The target was Ycf54, an uncharacterized protein from the red alga Pyropia yezoensis. Its site comprised mainly a helix bearing nonpolar and basic side chains and the loop that follows it.

Target sequence: MTTYYFALASQNFLLVQEPLEEVFRERVNYYQSNNKAIDFWLIPNPSFLEKPEMISFKNLVPKDAVAIISTNPIFINWLKLRIGYICIGQFEDNLQLSEESLNITVLTDKI

Starting design, a 68-residue minibinder with four helices: SPTPAEMAAWRRFKEKAPDLHKEALNFPKVDLDEVFKKLDKVDFSKEDLAIIKRIISEDVNELRRLAQ

Predicted structure:
């Protein structure tokens, strides 16, 4: 059982309007320079919003949602302030998140 | 959940005072008293200023709690 923290918005807001690629590129470069494993992921249309306890979040972003998830709550809380005061939350699960995640390296110039 | 007013105030903060926005995000070392003094000098509406200060104080305190 793992606690996942998330930042949530519409795909248009996060993927088109905000400089998310730049933010992710900076963070990935920092992690790679310090030999840290990537602990955050981008999930379009996240299935965890379909859980009954997530109905308030589903109602806030009912269509074309995207989440940034992490096991690091400090990163998600910082991201809220960095990007545009977006909605954040958490859930506990043992999801196979790697199958639903976009490959974060696609958002950077590398590897 | 953020309200439209909170999102709009935060957007105007980022636009009008980008250096203060970066300073407020310098966790955990941020000096809120200095940030607030500098915020009082920026041309915000009273409503926006109150929202921005509340967001900074609440969310920075949460980040400090999480960092402990």
């Amino acid at each position: 059982m793992t606690t996942y923290y998330f930042a949530l918005a519409s795909q248009n807001f996060l993927l088109v309007q905000e400089p998310l690629e730049e933010v992710f590129r900076e963070r990935v470069n920092y992690y790679q320079s310090n030999n840290k494993a990537i602990d955050f992921w981008l999930i379009p249309n996240p299935s965890f919003l379909e859980k009954p306890e997530m109905i308030s979040f589903k109602n806030l972003v009912p269509k074309d949602a995207v989440a940034i998830i992490s096991t690091n709550p400090i990163f998600i809380n910082w991201l809220k302030l960095r990007i545009g005061y977006i909605c954040i939350g958490q859930f506990e699960d043992n999801l196979q998140l790697s199958e639903e995640s976009l490959n974060i390296t696609v958002l950077t110039d590398k590897i | 959940s953020p309200t439209p007013a909170e999102m709009a105030a935060w957007r105007r903060f980022k636009e009008k005072a980008p250096d203060l926005h970066k300073e407020a995000l310098n966790f955990p070392k941020v000096d809120l008293d200095e940030v607030f003094k500098k915020l009082d000098k920026v041309d915000f509406s009273k409503e926006d200023l109150a929202i921005i200060k509340r967001i900074i104080s609440e969310d920075v305190n949460e980040l400090r709690r999480l960092a402990q």

All structures and outcomes were computed, and none was measured in an experiment. Each round mutated the parent, meaning the best binder so far, and mutations were carried forward only where stated.

Round 1 introduced Ala9Leu in helix 1 and Lys41Gly in helix 3, at positions with no steady hold on the target. Predicted binding was essentially unchanged. Neither new residue engaged the target, although the binder shifted, trading its Pro2 and Glu6 contacts with target Tyr85 for contacts through Met7 and Arg11.

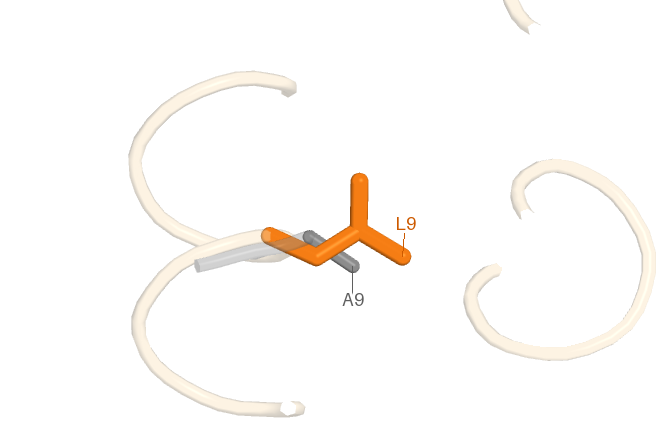
Ala9Leu, with the old side chain gray and the new one orange; target residues, blue when drawn, are out of range here. Each close-up shows one of several predicted models, with close polar atoms joined by dashes; the discussion ignores those that don't recur across predictions.

Round 2 made two conservative mutations, Ile52Leu and Lys53Arg, at helix 4 positions outside the interface. The model found no appreciable difference. Both remained uninvolved, and a new salt bridge from binder Lys22 to target Glu22 may have been offset by the like charge of nearby target Arg82.

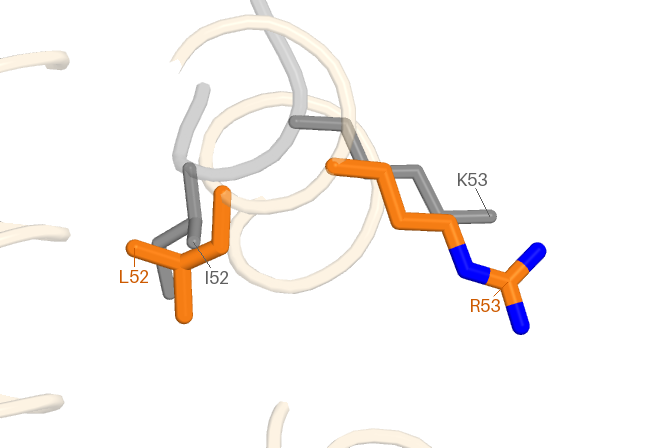
Ile52Leu and Lys53Arg, with no target residue close enough to show.

Round 3 combined Pro28Glu, in the loop after helix 2, with Glu34Gly in helix 3; neither original residue contacted the target consistently. The pair was computed to be favorable and was carried forward. The new residues also stayed clear, but binder Leu25 gained a backbone hydrogen bond to target Trp78, and binder Met7 met target Phe13. The effect was probably indirect, perhaps a resettling of the loop.

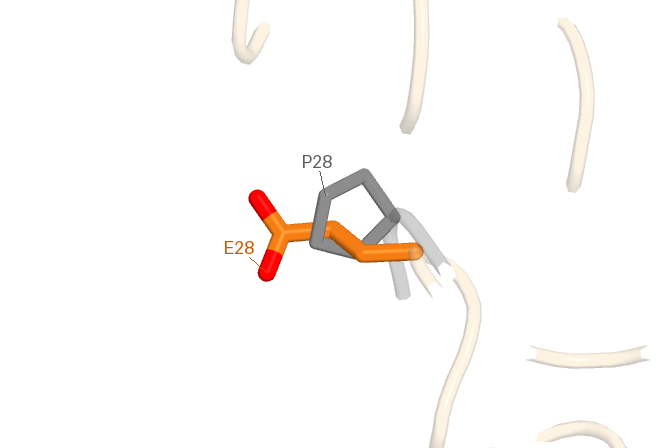
Pro28Glu, with no target residue within range.

In round 4, Lys14Glu reversed the charge of a helix 1 residue paired with target Glu18, and Phe27Val shrank a loop residue lying against target Ile74 and Trp78. A large predicted loss followed, and the binder could not be placed reliably. Repulsion between glutamates and loss of aromatic packing were both plausible causes.

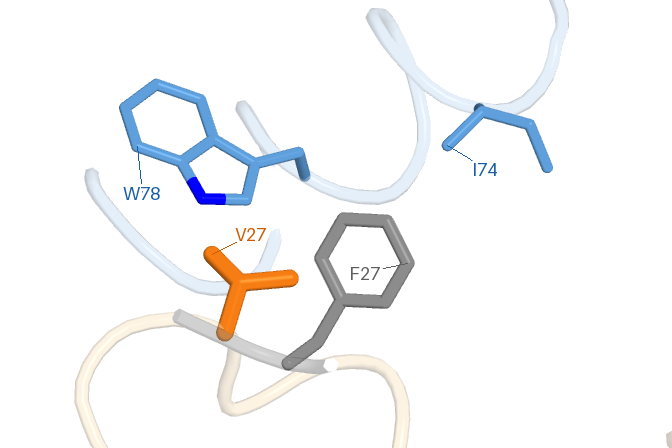
Phe27Val beside target Ile74 and Trp78.

Round 5 tested Trp10Val and Ala67Phe. In helix 1, Trp10 had covered target Leu81, Gly84 and Tyr85 and hydrogen-bonded to the Leu81 backbone, while Ala67 in helix 4 only grazed target Ile74. By the model, this variant was far less likely to bind, and no dependable complex emerged. Valine lacks both the broad ring and the side-chain donor of tryptophan, though crowding by Phe67 could also have contributed.

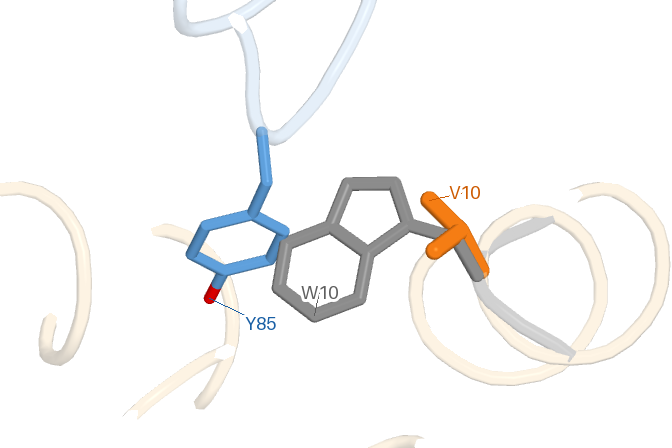
Trp10Val near target Tyr85.

Round 6 changed helix 4 with Glu62His and Leu66Tyr. Glu62 had brushed target Asn77, and Leu66 had rested on target Pro73 and Asn77. The mutations were predicted to weaken binding. His62 made no lasting contact, Tyr66 lay against target Ile74, and the binder moved, lifting its Pro2 off the target loop. The larger ring may have fitted poorly.

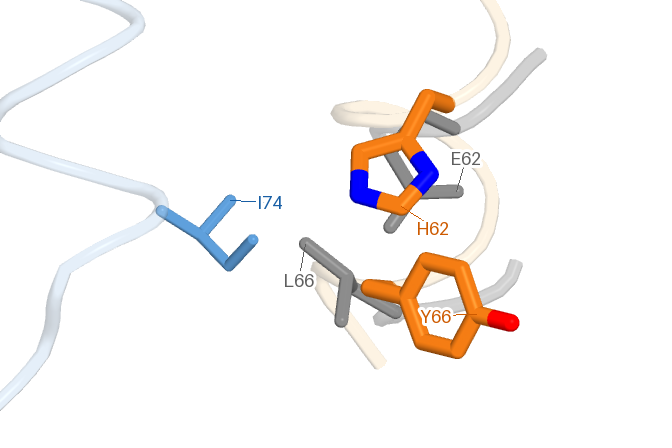
Leu66Tyr and Glu62His with target Ile74.

Round 7 paired Ala24Val in helix 2 with Glu62Lys, replacing residues that lightly touched target Leu81 and Asn77, respectively. The result was a predicted gain, and the variant became the parent. Val24 remained marginal, whereas Lys62 lay along Asn77 and hydrogen-bonded to it. A long donor side chain suits that amide and may explain the gain, which came despite the loss of binder Asp59's salt bridge to target Lys80.

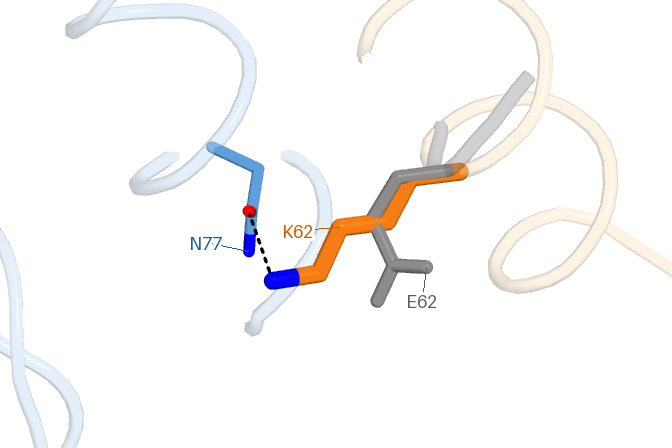
Glu62Lys beside target Asn77.

Round 8 introduced Ile55Glu and Ala67Val in helix 4, where Ile55 had leaned on target Tyr85 and Ala67 had skimmed target Ile74. This was computed to be unfavorable. Glu55 formed a salt bridge with target Lys80 and Val67 packed against Ile74, but binder Trp10 lost its hydrogen bond and its contact with target Gly84. A charge in this nonpolar patch probably cost more than it returned.

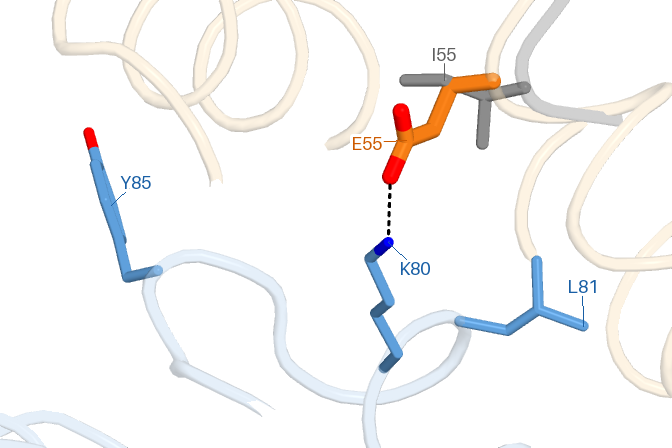
Ile55Glu among target Lys80, Leu81 and Tyr85.

In round 9, Glu6Met in helix 1 and Ile55Phe replaced two residues in contact with target Tyr85. The model rated the variant less likely to bind. Both replacements still met Tyr85, while binder Pro2 lost target Ile86. Added bulk may have disturbed the fit, but the contacts offered no clear explanation.

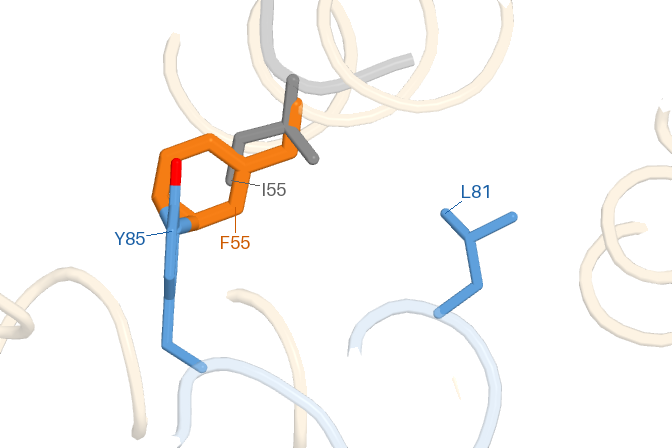
Ile55Phe with target Leu81 and Tyr85.

Round 10 made Lys14Arg, at the salt bridge to target Glu18, and Lys22Arg, at a helix 2 position without a steady partner. A slight predicted gain resulted, and both were kept. Arg14 preserved the bridge but lost lysine's hydrogen bond to the backbone of target Ile83, and Arg22 stayed free. Arginine's broader charged group may pair better with glutamate, although the contacts did not establish this.

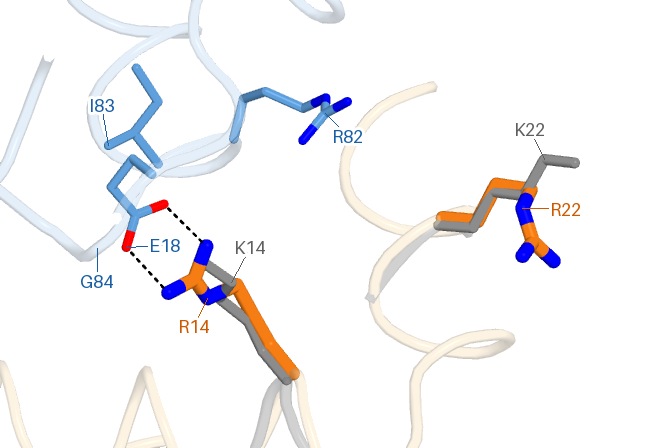
Lys14Arg and Lys22Arg, with target Glu18, Arg82, Ile83 and Gly84.

Round 11 combined Met7Ala, at a helix 1 residue on the fringe of target Gly84 and Tyr85, with Lys62Glu, which reverted the partner of target Asn77. Binding was predicted to weaken. Ala7 only grazed Gly84, and Glu62 lost the hydrogen bond and close packing with Asn77. Together with round 7, this suggested a preference for lysine over glutamate.

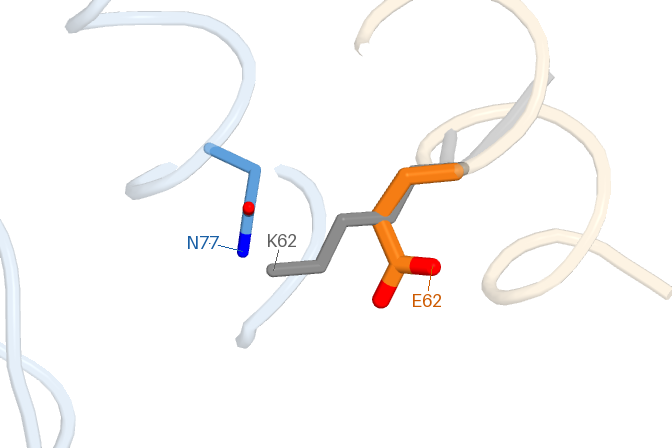
Lys62Glu beside target Asn77.

Round 12 replaced the partners of target Glu18 and Asn77 through Arg14Tyr and Lys62Tyr. The pair was computed to be unfavorable. Tyr14 found no stable contact, Tyr62 met Asn77 without a hydrogen bond, and binder Leu66 lost touch with Asn77. Removing the charge opposite Glu18 was a likely contributor.

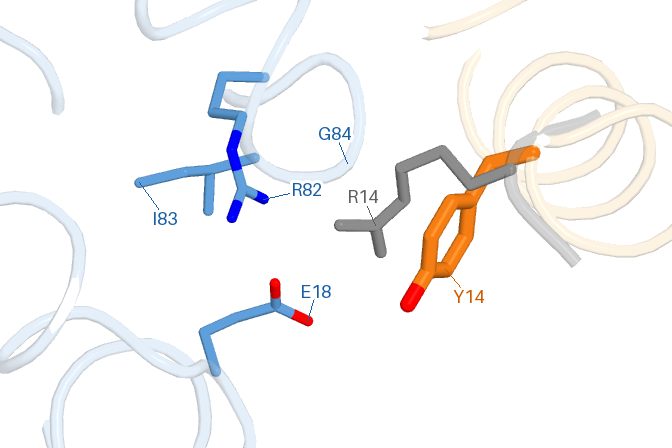
Arg14Tyr with target Glu18, Arg82, Ile83 and Gly84.

Round 13 tested Glu6Phe and His21Met. Glu6 had lain against target Tyr85, while His21 in helix 2 had contacted target Arg82 and hydrogen-bonded to the backbone of target Leu81. The prediction hardly moved. Phe6 kept the Tyr85 contact and Met21 scarcely reached Leu81, so the histidine's bond was apparently dispensable or compensated.

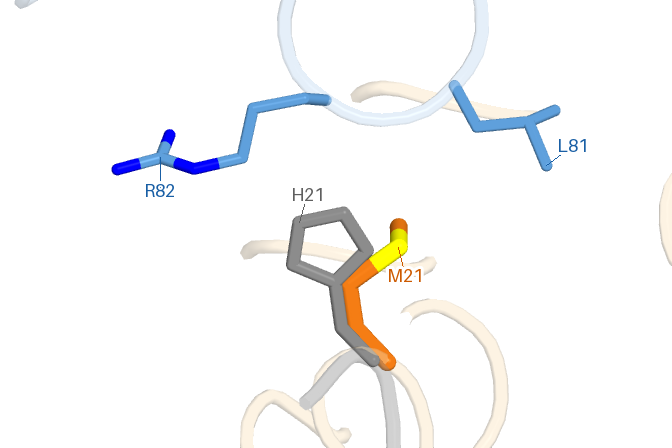
His21Met near target Leu81 and Arg82.

Round 14 introduced Met7Gln, at the edge of target Gly84 and Tyr85, and Leu66Gln, where leucine had covered target Pro73, Ile74 and Asn77. The variant was about as likely to bind as the parent, by the model. Gln7 hydrogen-bonded to the Tyr85 backbone, and Gln66 kept Ile74 and bonded to Asn77, which binder Lys62 released. These exchanges appeared to cancel.

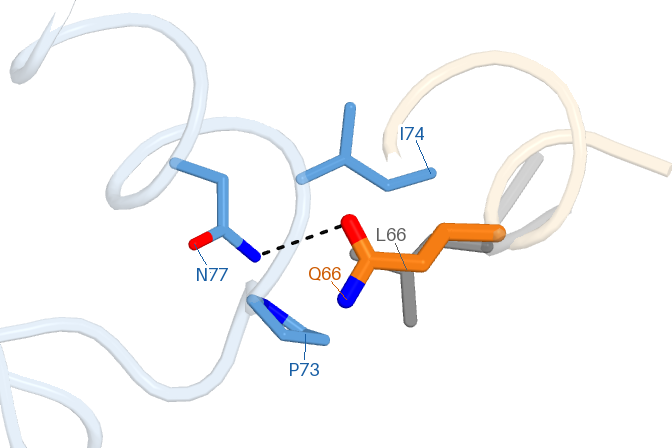
Leu66Gln with target Pro73, Ile74 and Asn77.

In round 15, Phe27Val and Ile55Gly trimmed the residue on target Ile74 and Trp78 and the one on target Tyr85. They were predicted to weaken binding greatly. Val27 made only glancing contact with target Trp78 and Leu81, and Gly55 offered Tyr85 a backbone hydrogen bond in place of packing. Lost nonpolar coverage at both patches was the probable cause.

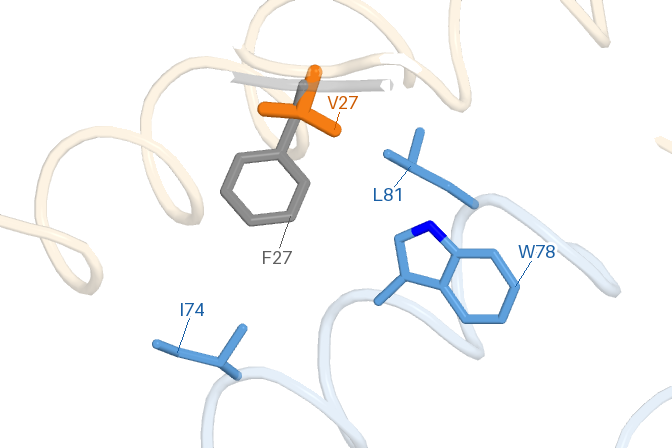
Phe27Val with target Ile74, Trp78 and Leu81.

Round 16 made Trp10Leu and Phe27Ile, replacing the ring over target Leu81, Gly84 and Tyr85 and the ring over target Ile74 and Trp78. The predicted loss was large, leaving no trustworthy arrangement of the complex. Since both replacements were hydrophobic, ring size, shape or the tryptophan's hydrogen bond probably mattered.

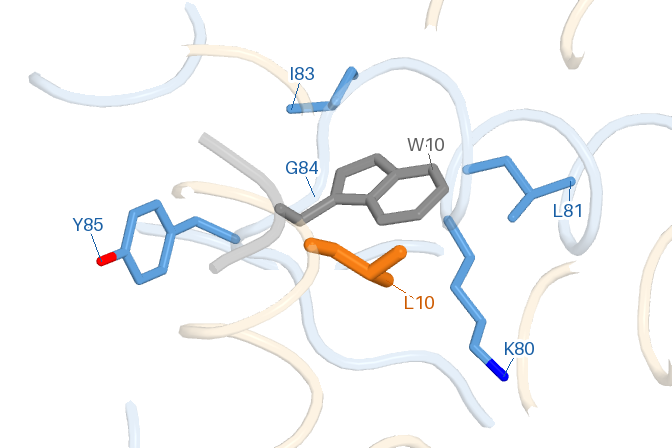
Trp10Leu with target Lys80, Leu81, Ile83, Gly84 and Tyr85.

Round 17 paired Val24Ile, at the margin of target Leu81, with Lys62Val, at the hydrogen bond to target Asn77. The computed effect was neutral. Ile24 had no regular contact and Val62 only brushed Asn77, while binder Asp59 regained its salt bridge to target Lys80. The lysine's bond thus seemed replaceable, and the earlier gain may partly have reflected removal of glutamate.

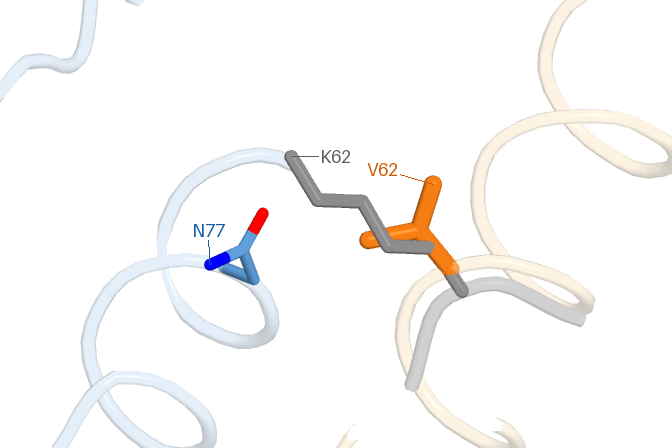
Lys62Val beside target Asn77.

Round 18 combined Met7Leu, bordering target Gly84 and Tyr85, with Leu63Asn, at a helix 4 residue nestled against target Ile74, Asn77 and Trp78. The model judged binding less likely. Leu7 stayed peripheral, and Asn63 hydrogen-bonded to Asn77 but gave up Ile74 and Trp78. The polar bond apparently could not replace that nonpolar packing.

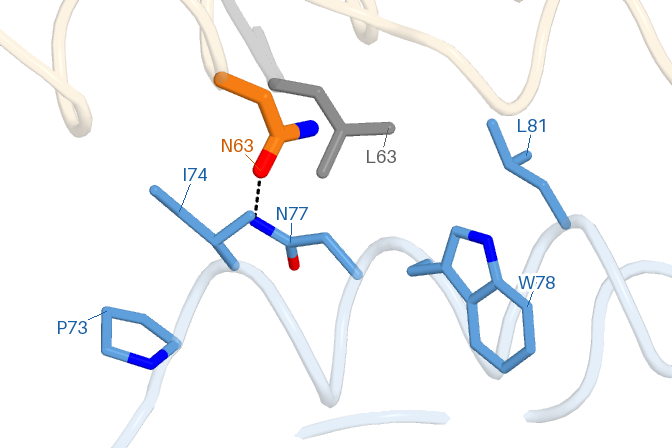
Leu63Asn among target Pro73, Ile74, Asn77, Trp78 and Leu81.

Round 19 tested Arg22Lys, at a position without a target partner, and Leu66Gln, over target Pro73, Ile74 and Asn77. The outcome was a slight predicted loss. Gln66 again kept Ile74, left Pro73 and took Asn77 from binder Lys62. Gln7 may have masked a small cost in round 14, although an effect of Arg22Lys could not be excluded.

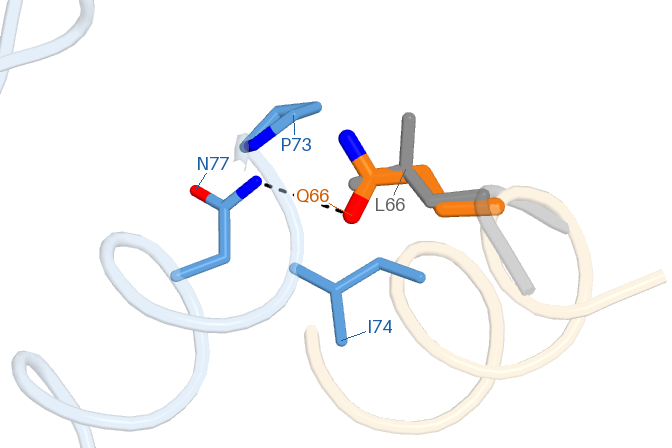
Leu66Gln beside target Pro73, Ile74 and Asn77.

The best design was the parent established in round 10, carrying Lys14Arg, Lys22Arg, Ala24Val, Pro28Glu, Glu34Gly and Glu62Lys. By the model, it was far more likely to bind than the starting design, and its interface was predicted with confidence.

Final sequence: SPTPAEMAAWRRFREKAPDLHREVLNFEKVDLDGVFKKLDKVDFSKEDLAIIKRIISEDVNKLRRLAQ

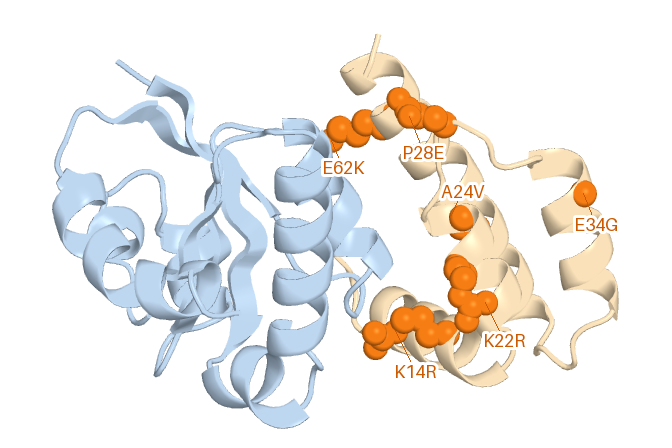
The final complex, with the target pale blue, the binder pale orange and the side chains that differ from the start as orange spheres.

Overall, the predictions favored two aromatic anchors on the binder: Trp10 over target Leu81, Gly84 and Tyr85, and Phe27 against target Ile74 and Trp78. Aliphatic binder residues surrounded them, with Ile55 on target Tyr85, Leu63 and Leu66 along the target helix, and the unvaried Pro2 and Leu25 adding coverage. At the polar edges, the model preferred a positive residue at binder position 14, facing target Glu18, and lysine or valine over glutamate at position 62, beside target Asn77. Binder positions 6, 7, 21 and 24 appeared more tolerant. Because mutations came in pairs, these individual assignments remained inferences. The predictions argued against shrinking the anchors, removing the positive charge at 14, putting polar residues at 55 or 63, or placing rings at 55 or 66, and new hydrogen bonds or salt bridges generally did not repay lost packing at the core of the site.